# Side-chain recognition between a minibinder and an HPr domain-containing protein

The target is an HPr domain-containing protein from Robinsoniella.

Target sequence: MITYKRWKGGKLMTKMPVNFQSPEDIIKFVNIVSSYDYDVDLKCGHYVVDAKSLVSAFTLSNSTNIEMQIHGDDCNELLVHVAEYLCN

Starting minibinder sequence: SNKLGNGGLLMPEALKVLEKWLKEVAKKVSDKEMKEIIKEIMKLVKQAVKMIKEEMERLKKGRGSKKVRREIARKLERIDRLLKKLVRLLKANQ

Predicted complex (target, then binder):
């Protein structure tokens, strides 16, 4: 499921539910996201962590209902490369 | 990396997940450099957990310190850099 916020300071924000099956999935995900310039967060409940910080992303390894939040335009290439972690 | 809702502090229990994973990796690697990196990360994690727990207690008493929280953040950044180095070495040896 994709949710767009059309405008917040002139930027789009894409929200995608994600799921990780193992610490190794988190490592691969962080590596992919880190190769892009987008500001990307992972949200779980009230917790929001930087998706480019491996130590922070590990904190979500036992969590469900994680939402990836991508700030910026034209994130389709990133979405393709992380498609295996998307819940839909 | 401290966007969490407890005054910006990473929960110490969350760092235990990383520690557990590092112990499992240490059993599987024979490379001396990787073992030394794992030991350093574990040392830093133990230090960070202690600092976080103490700051959480101070925050409950209204005596929190922004300086201490910045020190915790720097330690977590060092852990992150070493962890990324370890992951690169693990890939290179696969």
């Amino acid at each position: 499921m994709i949710t767009y916020k059309r405008w917040k300071g002139g930027k789009l924000m894409t929200k995608m539910p994600v799921n990780f099956q193992s610490p190794e999935d988190i490592i691969k995900f962080v590596n992919i996201v880190s190769s892009y310039d987008y500001d990307v967060d992972l949200k779980c409940g009230h917790y929001v962590v930087d998706a480019k910080s491996l130590v922070s992303a590990f904190t979500l390894s036992n969590s469900t209902n994680i939402e990836m939040q991508i700030h910026g335009d034209d994130c389709n290439e990133l979405l393709v490369h992380v498609a295996e972690y998307l819940c839909n | 990396s401290n966007k969490l809702g407890n005054g910006g502090l990473l929960m110490p229990e969350a760092l235990k997940v990383l520690e557990k994973w590092l112990k499992e990796v240490a059993k599987k690697v024979s490379d001396k450099e990787m073992k030394e990196i794992i030991k350093e990360i574990m040392k830093l994690v133990k230090q960070a957990v202690k600092m976080i727990k103490e700051e959480m207690e101070r925050l409950k008493k209204g005596r929190g310190s922004k300086k201490v929280r910045r020190e915790i953040a720097r330690k977590l950044e060092r852990i992150d850099r070493l962890l990324k180095k370890l992951v690169r070495l693990l890939k290179a040896n696969q």

All structures and effects on binding described here are computed predictions, and none is measured experimentally.

## 1. p.Trp21Asn/p.Leu76Val

With p.Trp21Asn/p.Leu76Val, predicted affinity is far lower than for the starting design, which remains the parent, the best design so far. Trp21, in binder helix 1, lies against target Pro23, Ile27 and Phe58 and hydrogen-bonds to Glu24, whereas Leu76 in helix 3 only grazes target Val55. The mutant cannot be placed reliably on the target. Loss of the broad aromatic ring is the likelier cause, although the replacements are not tested separately.

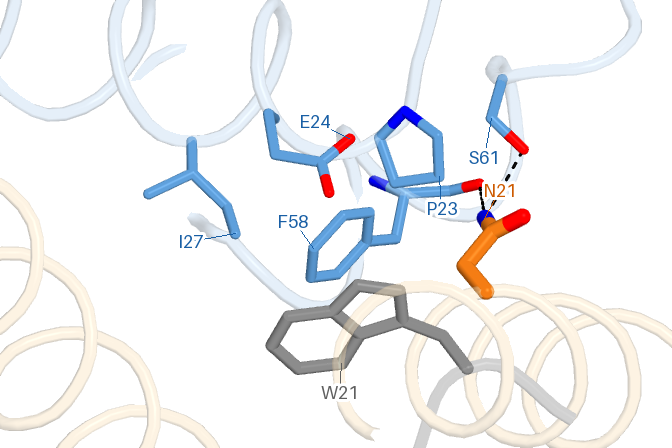
Binder p.Trp21Asn, with the old side chain in gray, the new one in orange, and target Pro23, Glu24, Ile27, Phe58 and Ser61 in blue. Here and below, any dashes link polar atoms that lie close in one sampled model; the text follows the consensus of the predictions, so the two can differ.

## 2. p.Leu76Gln

The replacement p.Leu76Gln is predicted to be neutral and is not kept. Glutamine, like leucine, only brushes target Val55, suggesting that this helix 3 position does not need a hydrophobic side chain. Elsewhere, binder Leu10 gains packing against target Val55 and Ser56, while binder Lys3 and Leu83 lose theirs against target Val48 and Phe58, respectively.

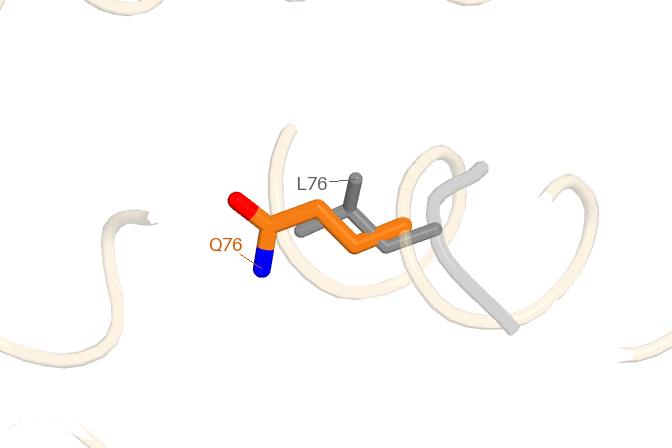
Binder p.Leu76Gln, with no target residue near enough to be drawn.

## 3. p.Lys3Met

The p.Lys3Met mutant ranks about level with the parent, which is retained. Lys3, in the binder's N-terminal loop, forms a salt bridge with target Asp41 and rests against Val48 and Val49. Uncharged methionine cannot form that bridge, and in a shifted binding arrangement it only skims target Ser53, Val55 and Ser56. The ion pair appears to contribute little, perhaps because water competes for both charges.

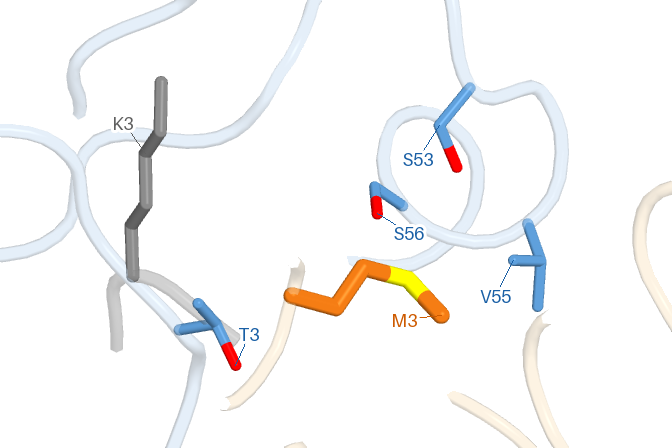
Binder p.Lys3Met, with the old binder overlaid on the new pose, near target Thr3, Ser53, Val55 and Ser56.

## 4. p.Asp80Tyr

The replacement p.Asp80Tyr is predicted to be strongly deleterious and is discarded. Asp80 of binder helix 3 sits against target Ser53 and Val55 and hydrogen-bonds to the backbone of Leu54 and Val55. A compact carboxylate is well suited to accepting bonds from neighboring backbone amides. Tyrosine probably neither fits this space nor reproduces the bonding, and no dependable model of the mutant complex emerges.

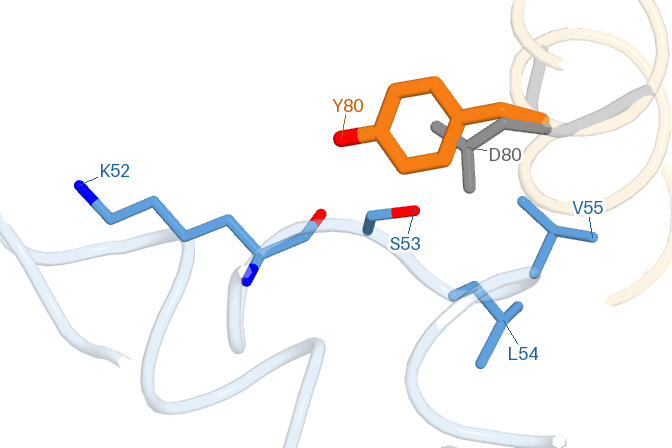
Binder p.Asp80Tyr, overlaid on the parent's pose, beside target Lys52, Ser53, Leu54 and Val55.

## 5. p.Ala14Trp/p.Asp80Thr

The p.Ala14Trp/p.Asp80Thr mutant ranks far worse, so the parent stands. Ala14 in binder helix 1 lies against target Thr59, where tryptophan may be too bulky. At binder position 80, the shorter, uncharged threonine may fail to engage the backbone of target Leu54 and Val55. Either change could account for the result, and the mutant's placement is too uncertain to distinguish them.

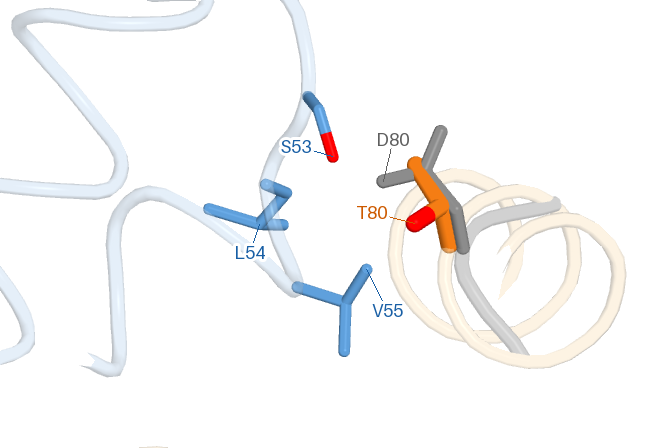
Binder p.Asp80Thr, overlaid on the parent's pose, with target Ser53, Leu54 and Val55.

## 6. p.Lys84Val/p.Val87Ala

Predicted affinity is much lower for p.Lys84Val/p.Val87Ala, and neither replacement is kept. In the parent's helix 3, Lys84 hydrogen-bonds to the backbone of target Lys52 and lies along Leu54, while binder Val87 meets target Ile27. Valine lacks lysine's reach and its side-chain donor, and alanine offers less nonpolar surface than valine. Either loss may explain why the mutant has no well-defined binding mode.

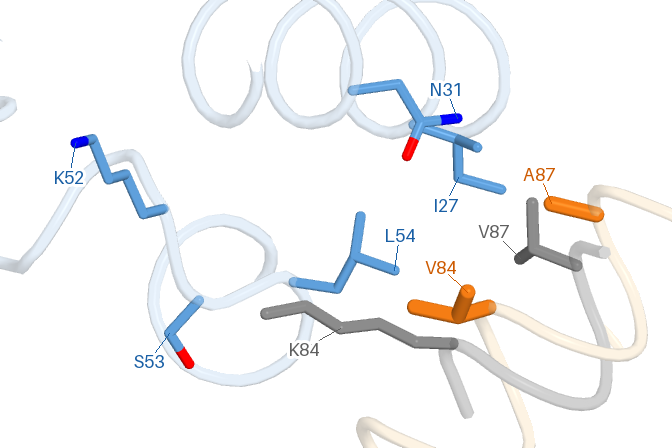
Binder p.Lys84Val/p.Val87Ala with target Ile27, Asn31, Lys52, Ser53 and Leu54.

## 7. p.Ser1Gln

The replacement p.Ser1Gln leaves predicted affinity essentially unchanged, and the parent keeps serine. This first residue of the binder makes no persistent contact with the target, and the longer glutamine only just reaches target Val48. A chain end is often mobile, which may explain why the added reach matters so little.

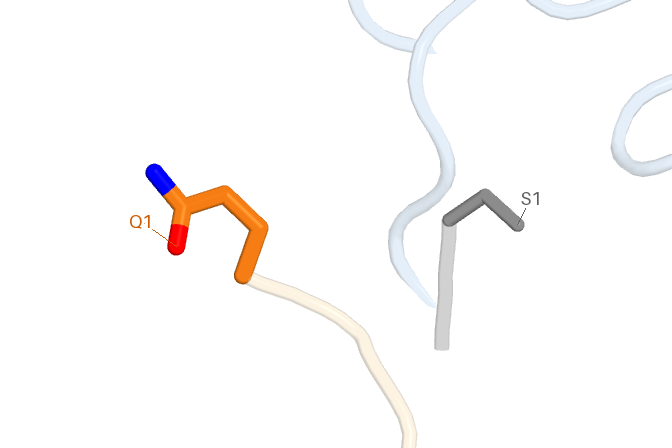
Binder p.Ser1Gln, with the old binder overlaid on the new pose and no target residue close enough to show.

## 8. p.Lys3Gln

A neutral effect is predicted for p.Lys3Gln, which is not carried forward. The binder loop gives up its salt bridge to target Asp41, and its packing against target Val48 and Val49 dwindles to a light touch. Together with the methionine mutant, this suggests that a positive charge here is dispensable.

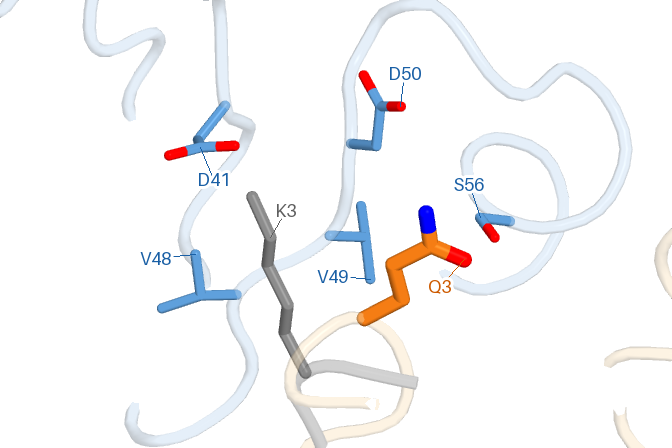
Binder p.Lys3Gln near target Asp41, Val48, Val49, Asp50 and Ser56.

## 9. p.Leu15Phe

With p.Leu15Phe, predicted affinity is far higher, and the mutant becomes the parent. Leu15 in binder helix 1 scarcely reaches target Val55, whereas phenylalanine settles against target Thr59. The larger, flat side chain plausibly fills space that leucine leaves open.

Other contacts change too. Binder Leu10, Val17 and Leu83 gain packing against target Tyr47, Asn62 and Val55, respectively, so the benefit may extend beyond the ring itself. It comes even though binder Lys3 loses its bridge to target Asp41 and its contact with Val48.

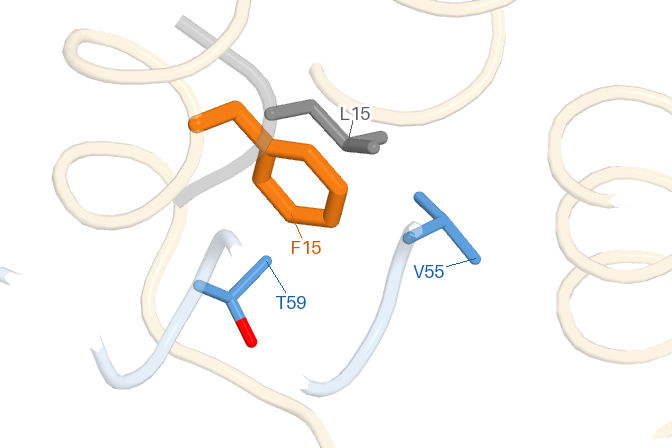
Binder p.Leu15Phe beside target Val55 and Thr59.

## 10. p.Ala14Gly

The p.Ala14Gly mutant ranks higher and takes over as the parent. Alanine's methyl group rests on target Thr59, while glycine makes only glancing contact with Phe58 and Thr59. In the binder loop, Met11 now meets target Tyr47, and binder Leu10 moves from that tyrosine to target Ser56. Glycine usually costs helix stability, but removing the methyl group may let its neighbors fit the target better.

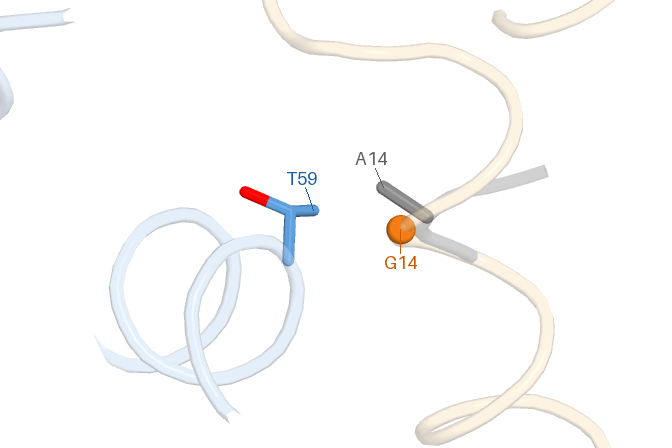
Binder p.Ala14Gly next to target Thr59.

## 11. p.Met11Pro/p.Leu76Asp

The pair p.Met11Pro/p.Leu76Asp is predicted to be beneficial, and both replacements enter the parent. Binder Met11 contacts target Tyr47, and proline extends this contact to Thr59 and Leu60. Binder Asn6 gains a hydrogen bond to target Tyr47, and binder Leu10 and Phe15 both close onto target Val55.

Proline's ring may steady the loop leading into helix 1 while supplying a compact nonpolar surface. In helix 3, Asp76 remains as marginal to target Val55 as leucine is. The contacts point toward proline, but neither replacement is tested alone, so the credit cannot be assigned.

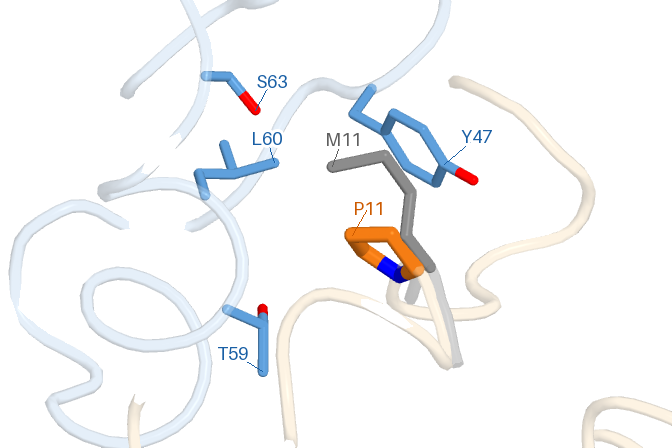
Binder p.Met11Pro with target Tyr47, Thr59, Leu60 and Ser63.

## 12. p.Lys3Leu/p.Lys91Arg

The ranking hardly moves with p.Lys3Leu/p.Lys91Arg, and the parent is unchanged. In this parent, Lys3 forms salt bridges with target Asp39 and Asp41 and also lies against Val48 and Asp50. Leucine holds no lasting contact, although binder Leu4 picks up target Val49. At binder position 91 in helix 3, lysine and arginine alike only graze target Asn31. Even a well-connected Lys3 thus appears replaceable.

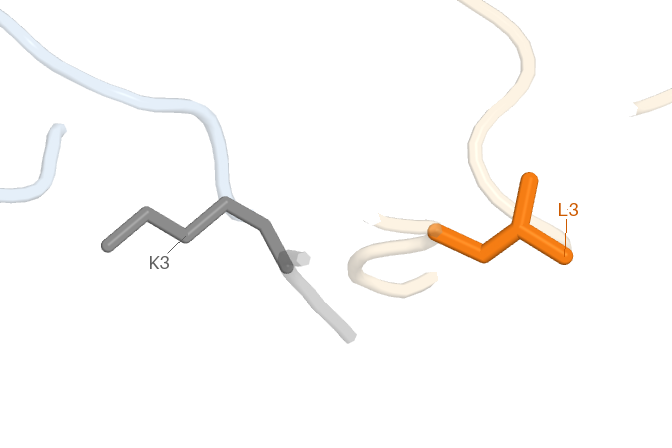
Binder p.Lys3Leu, with the old binder overlaid on the new pose and no target residue within drawing range.

## 13. p.Leu18Thr

For p.Leu18Thr, predicted affinity is far lower, and leucine is retained. Leu18 in binder helix 1 rests against target Phe58, while the mutant yields no trustworthy bound structure. Threonine is shorter, partly polar and less favorable in a helix, so it may both uncover the target's ring and unsettle the helix that faces it.

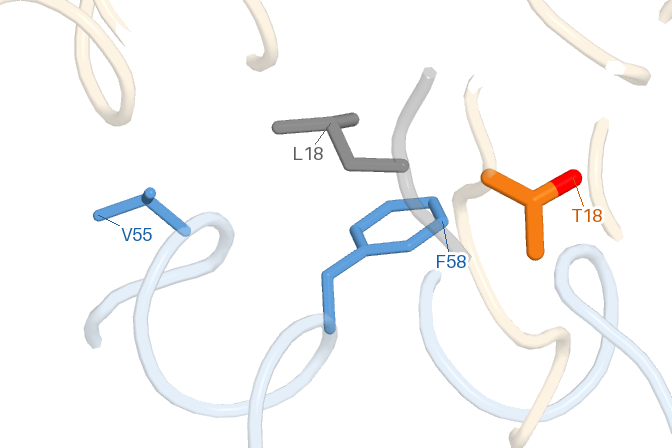
Binder p.Leu18Thr, overlaid on the parent's pose, near target Val55 and Phe58.

## 14. p.Trp21Phe

The replacement p.Trp21Phe is predicted to be neutral, and tryptophan stays. Both rings reach from binder helix 1 to cover target Pro23, Ile27 and Phe58, and in this parent tryptophan has no hydrogen bond to target Glu24 to lose. Binder Leu83 meanwhile trades target Val55 for Phe58. Set beside the earlier asparagine-containing mutant, the result suggests that nonpolar coverage matters more here than the indole nitrogen.

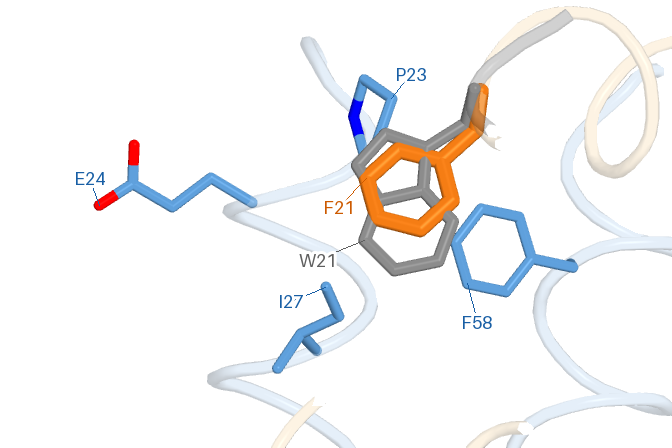
Binder p.Trp21Phe with target Pro23, Glu24, Ile27 and Phe58.

## 15. p.Leu10Val/p.Leu83Phe

The p.Leu10Val/p.Leu83Phe mutant ranks lower than the parent and is set aside. In the binder loop, Leu10 spans target Val55, Ser56 and Thr59. The shorter valine loses Val55, and the hydrogen bond from binder Asn6 to target Tyr47 also disappears. In binder helix 3, Phe83 keeps target Leu54 and Val55 and adds Phe58, while binder Trp21 regains its bond to target Glu24. The loop's losses may outweigh these gains, though crowding by the new ring cannot be excluded.

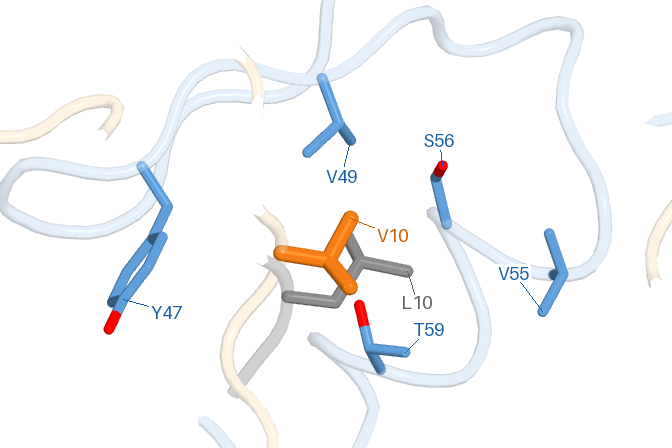
Binder p.Leu10Val among target Tyr47, Val49, Val55, Ser56 and Thr59.

## 16. p.Leu18Phe

A deleterious effect is predicted for p.Leu18Phe, so the parent keeps leucine. The new ring in helix 1 still meets target Phe58, as binder Leu83 now does, but binder Leu10 loses its packing against target Val55 and Thr59. Extra bulk may alter how the helix sits, at the loop's expense. Given the threonine result, this position seems to need both nonpolar character and a suitable size.

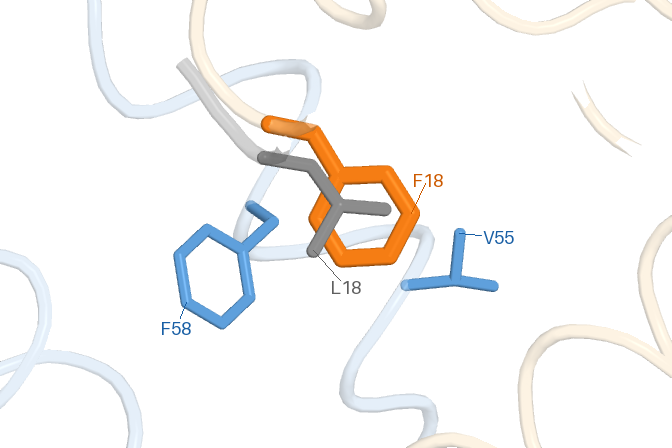
Binder p.Leu18Phe beside target Val55 and Phe58.

## 17. p.Asn6Ile/p.Leu10Ile

Predicted affinity is lower with p.Asn6Ile/p.Leu10Ile, and the pair is not adopted. Binder Ile6 cannot supply asparagine's side-chain hydrogen bond to target Tyr47 and makes no stable contact. Binder Ile10 merely skims target Val55, Ser56 and Thr59, where leucine fits closely. Binder Pro11 and Phe15 also lose their packing on target Thr59, and the proline loses target Leu60.

The loop appears to loosen as a whole, although either replacement could be responsible. A hydrogen bond from binder Trp21 to target Glu24 and packing of binder Leu83 against target Phe58 do not compensate.

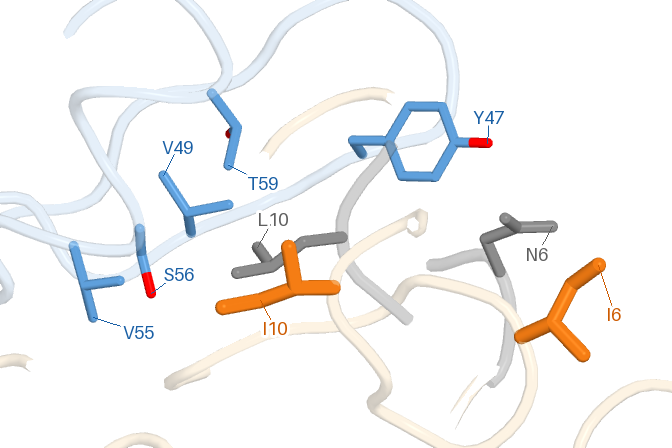
Binder p.Asn6Ile/p.Leu10Ile with target Tyr47, Val49, Val55, Ser56 and Thr59.

## The final design and the target's preferences

The best design is mutant 11, which carries p.Met11Pro/p.Ala14Gly/p.Leu15Phe/p.Leu76Asp relative to the start. Its predicted affinity is far higher than the starting design's, and its interface is modelled with confidence.

Final sequence: SNKLGNGGLLPPEGFKVLEKWLKEVAKKVSDKEMKEIIKEIMKLVKQAVKMIKEEMERLKKGRGSKKVRREIARKDERIDRLLKKLVRLLKANQ

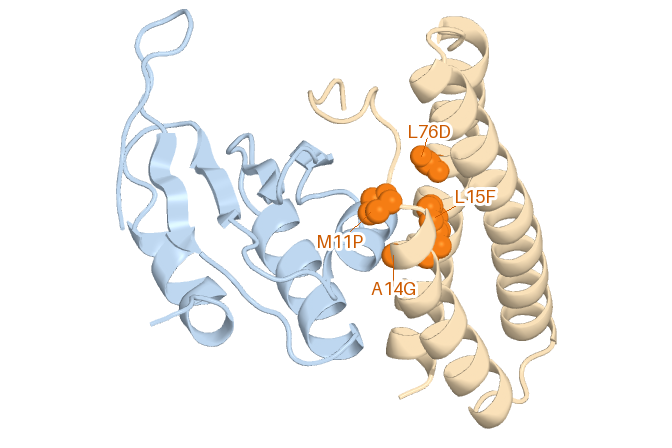
The whole final complex, with the target in pale blue, the binder in pale orange and side chains that differ from the start as orange spheres.

The predictions favor a binder that covers the target's Leu54, Val55, Phe58 and Thr59, together with Pro23 and Ile27, using nonpolar side chains of matching size. In binder helix 1, this means glycine at 14, phenylalanine at 15, leucine at 18 and an aromatic ring at 21. Bulk helps only in the right place: the same leucine-to-phenylalanine change ranks far better at 15 and worse at 18.

In binder helix 3, the models favor Asp80 for hydrogen bonding to the target backbone, surrounded by nonpolar Ile79, Leu83 and Val87 and the long hydrogen-bond donor Lys84. In the binder loop they favor polar Asn6, leucine's reach at 10 and a compact Pro11, facing target Tyr47 and the surface around Thr59. Apart from Asp80, these helix 3 and loop preferences rest on contacts or paired replacements and are less certain.

Binder positions 1, 3, 76 and 91 appear tolerant, and the salt bridges of Lys3 bring little predicted advantage. The changes to avoid, according to the predictions, are a bulky ring in place of Asp80, small polar residues at 18 and probably 21, shortening 84 and 87 together, and changes that draw the binder loop away from target Tyr47, Val55 and Thr59.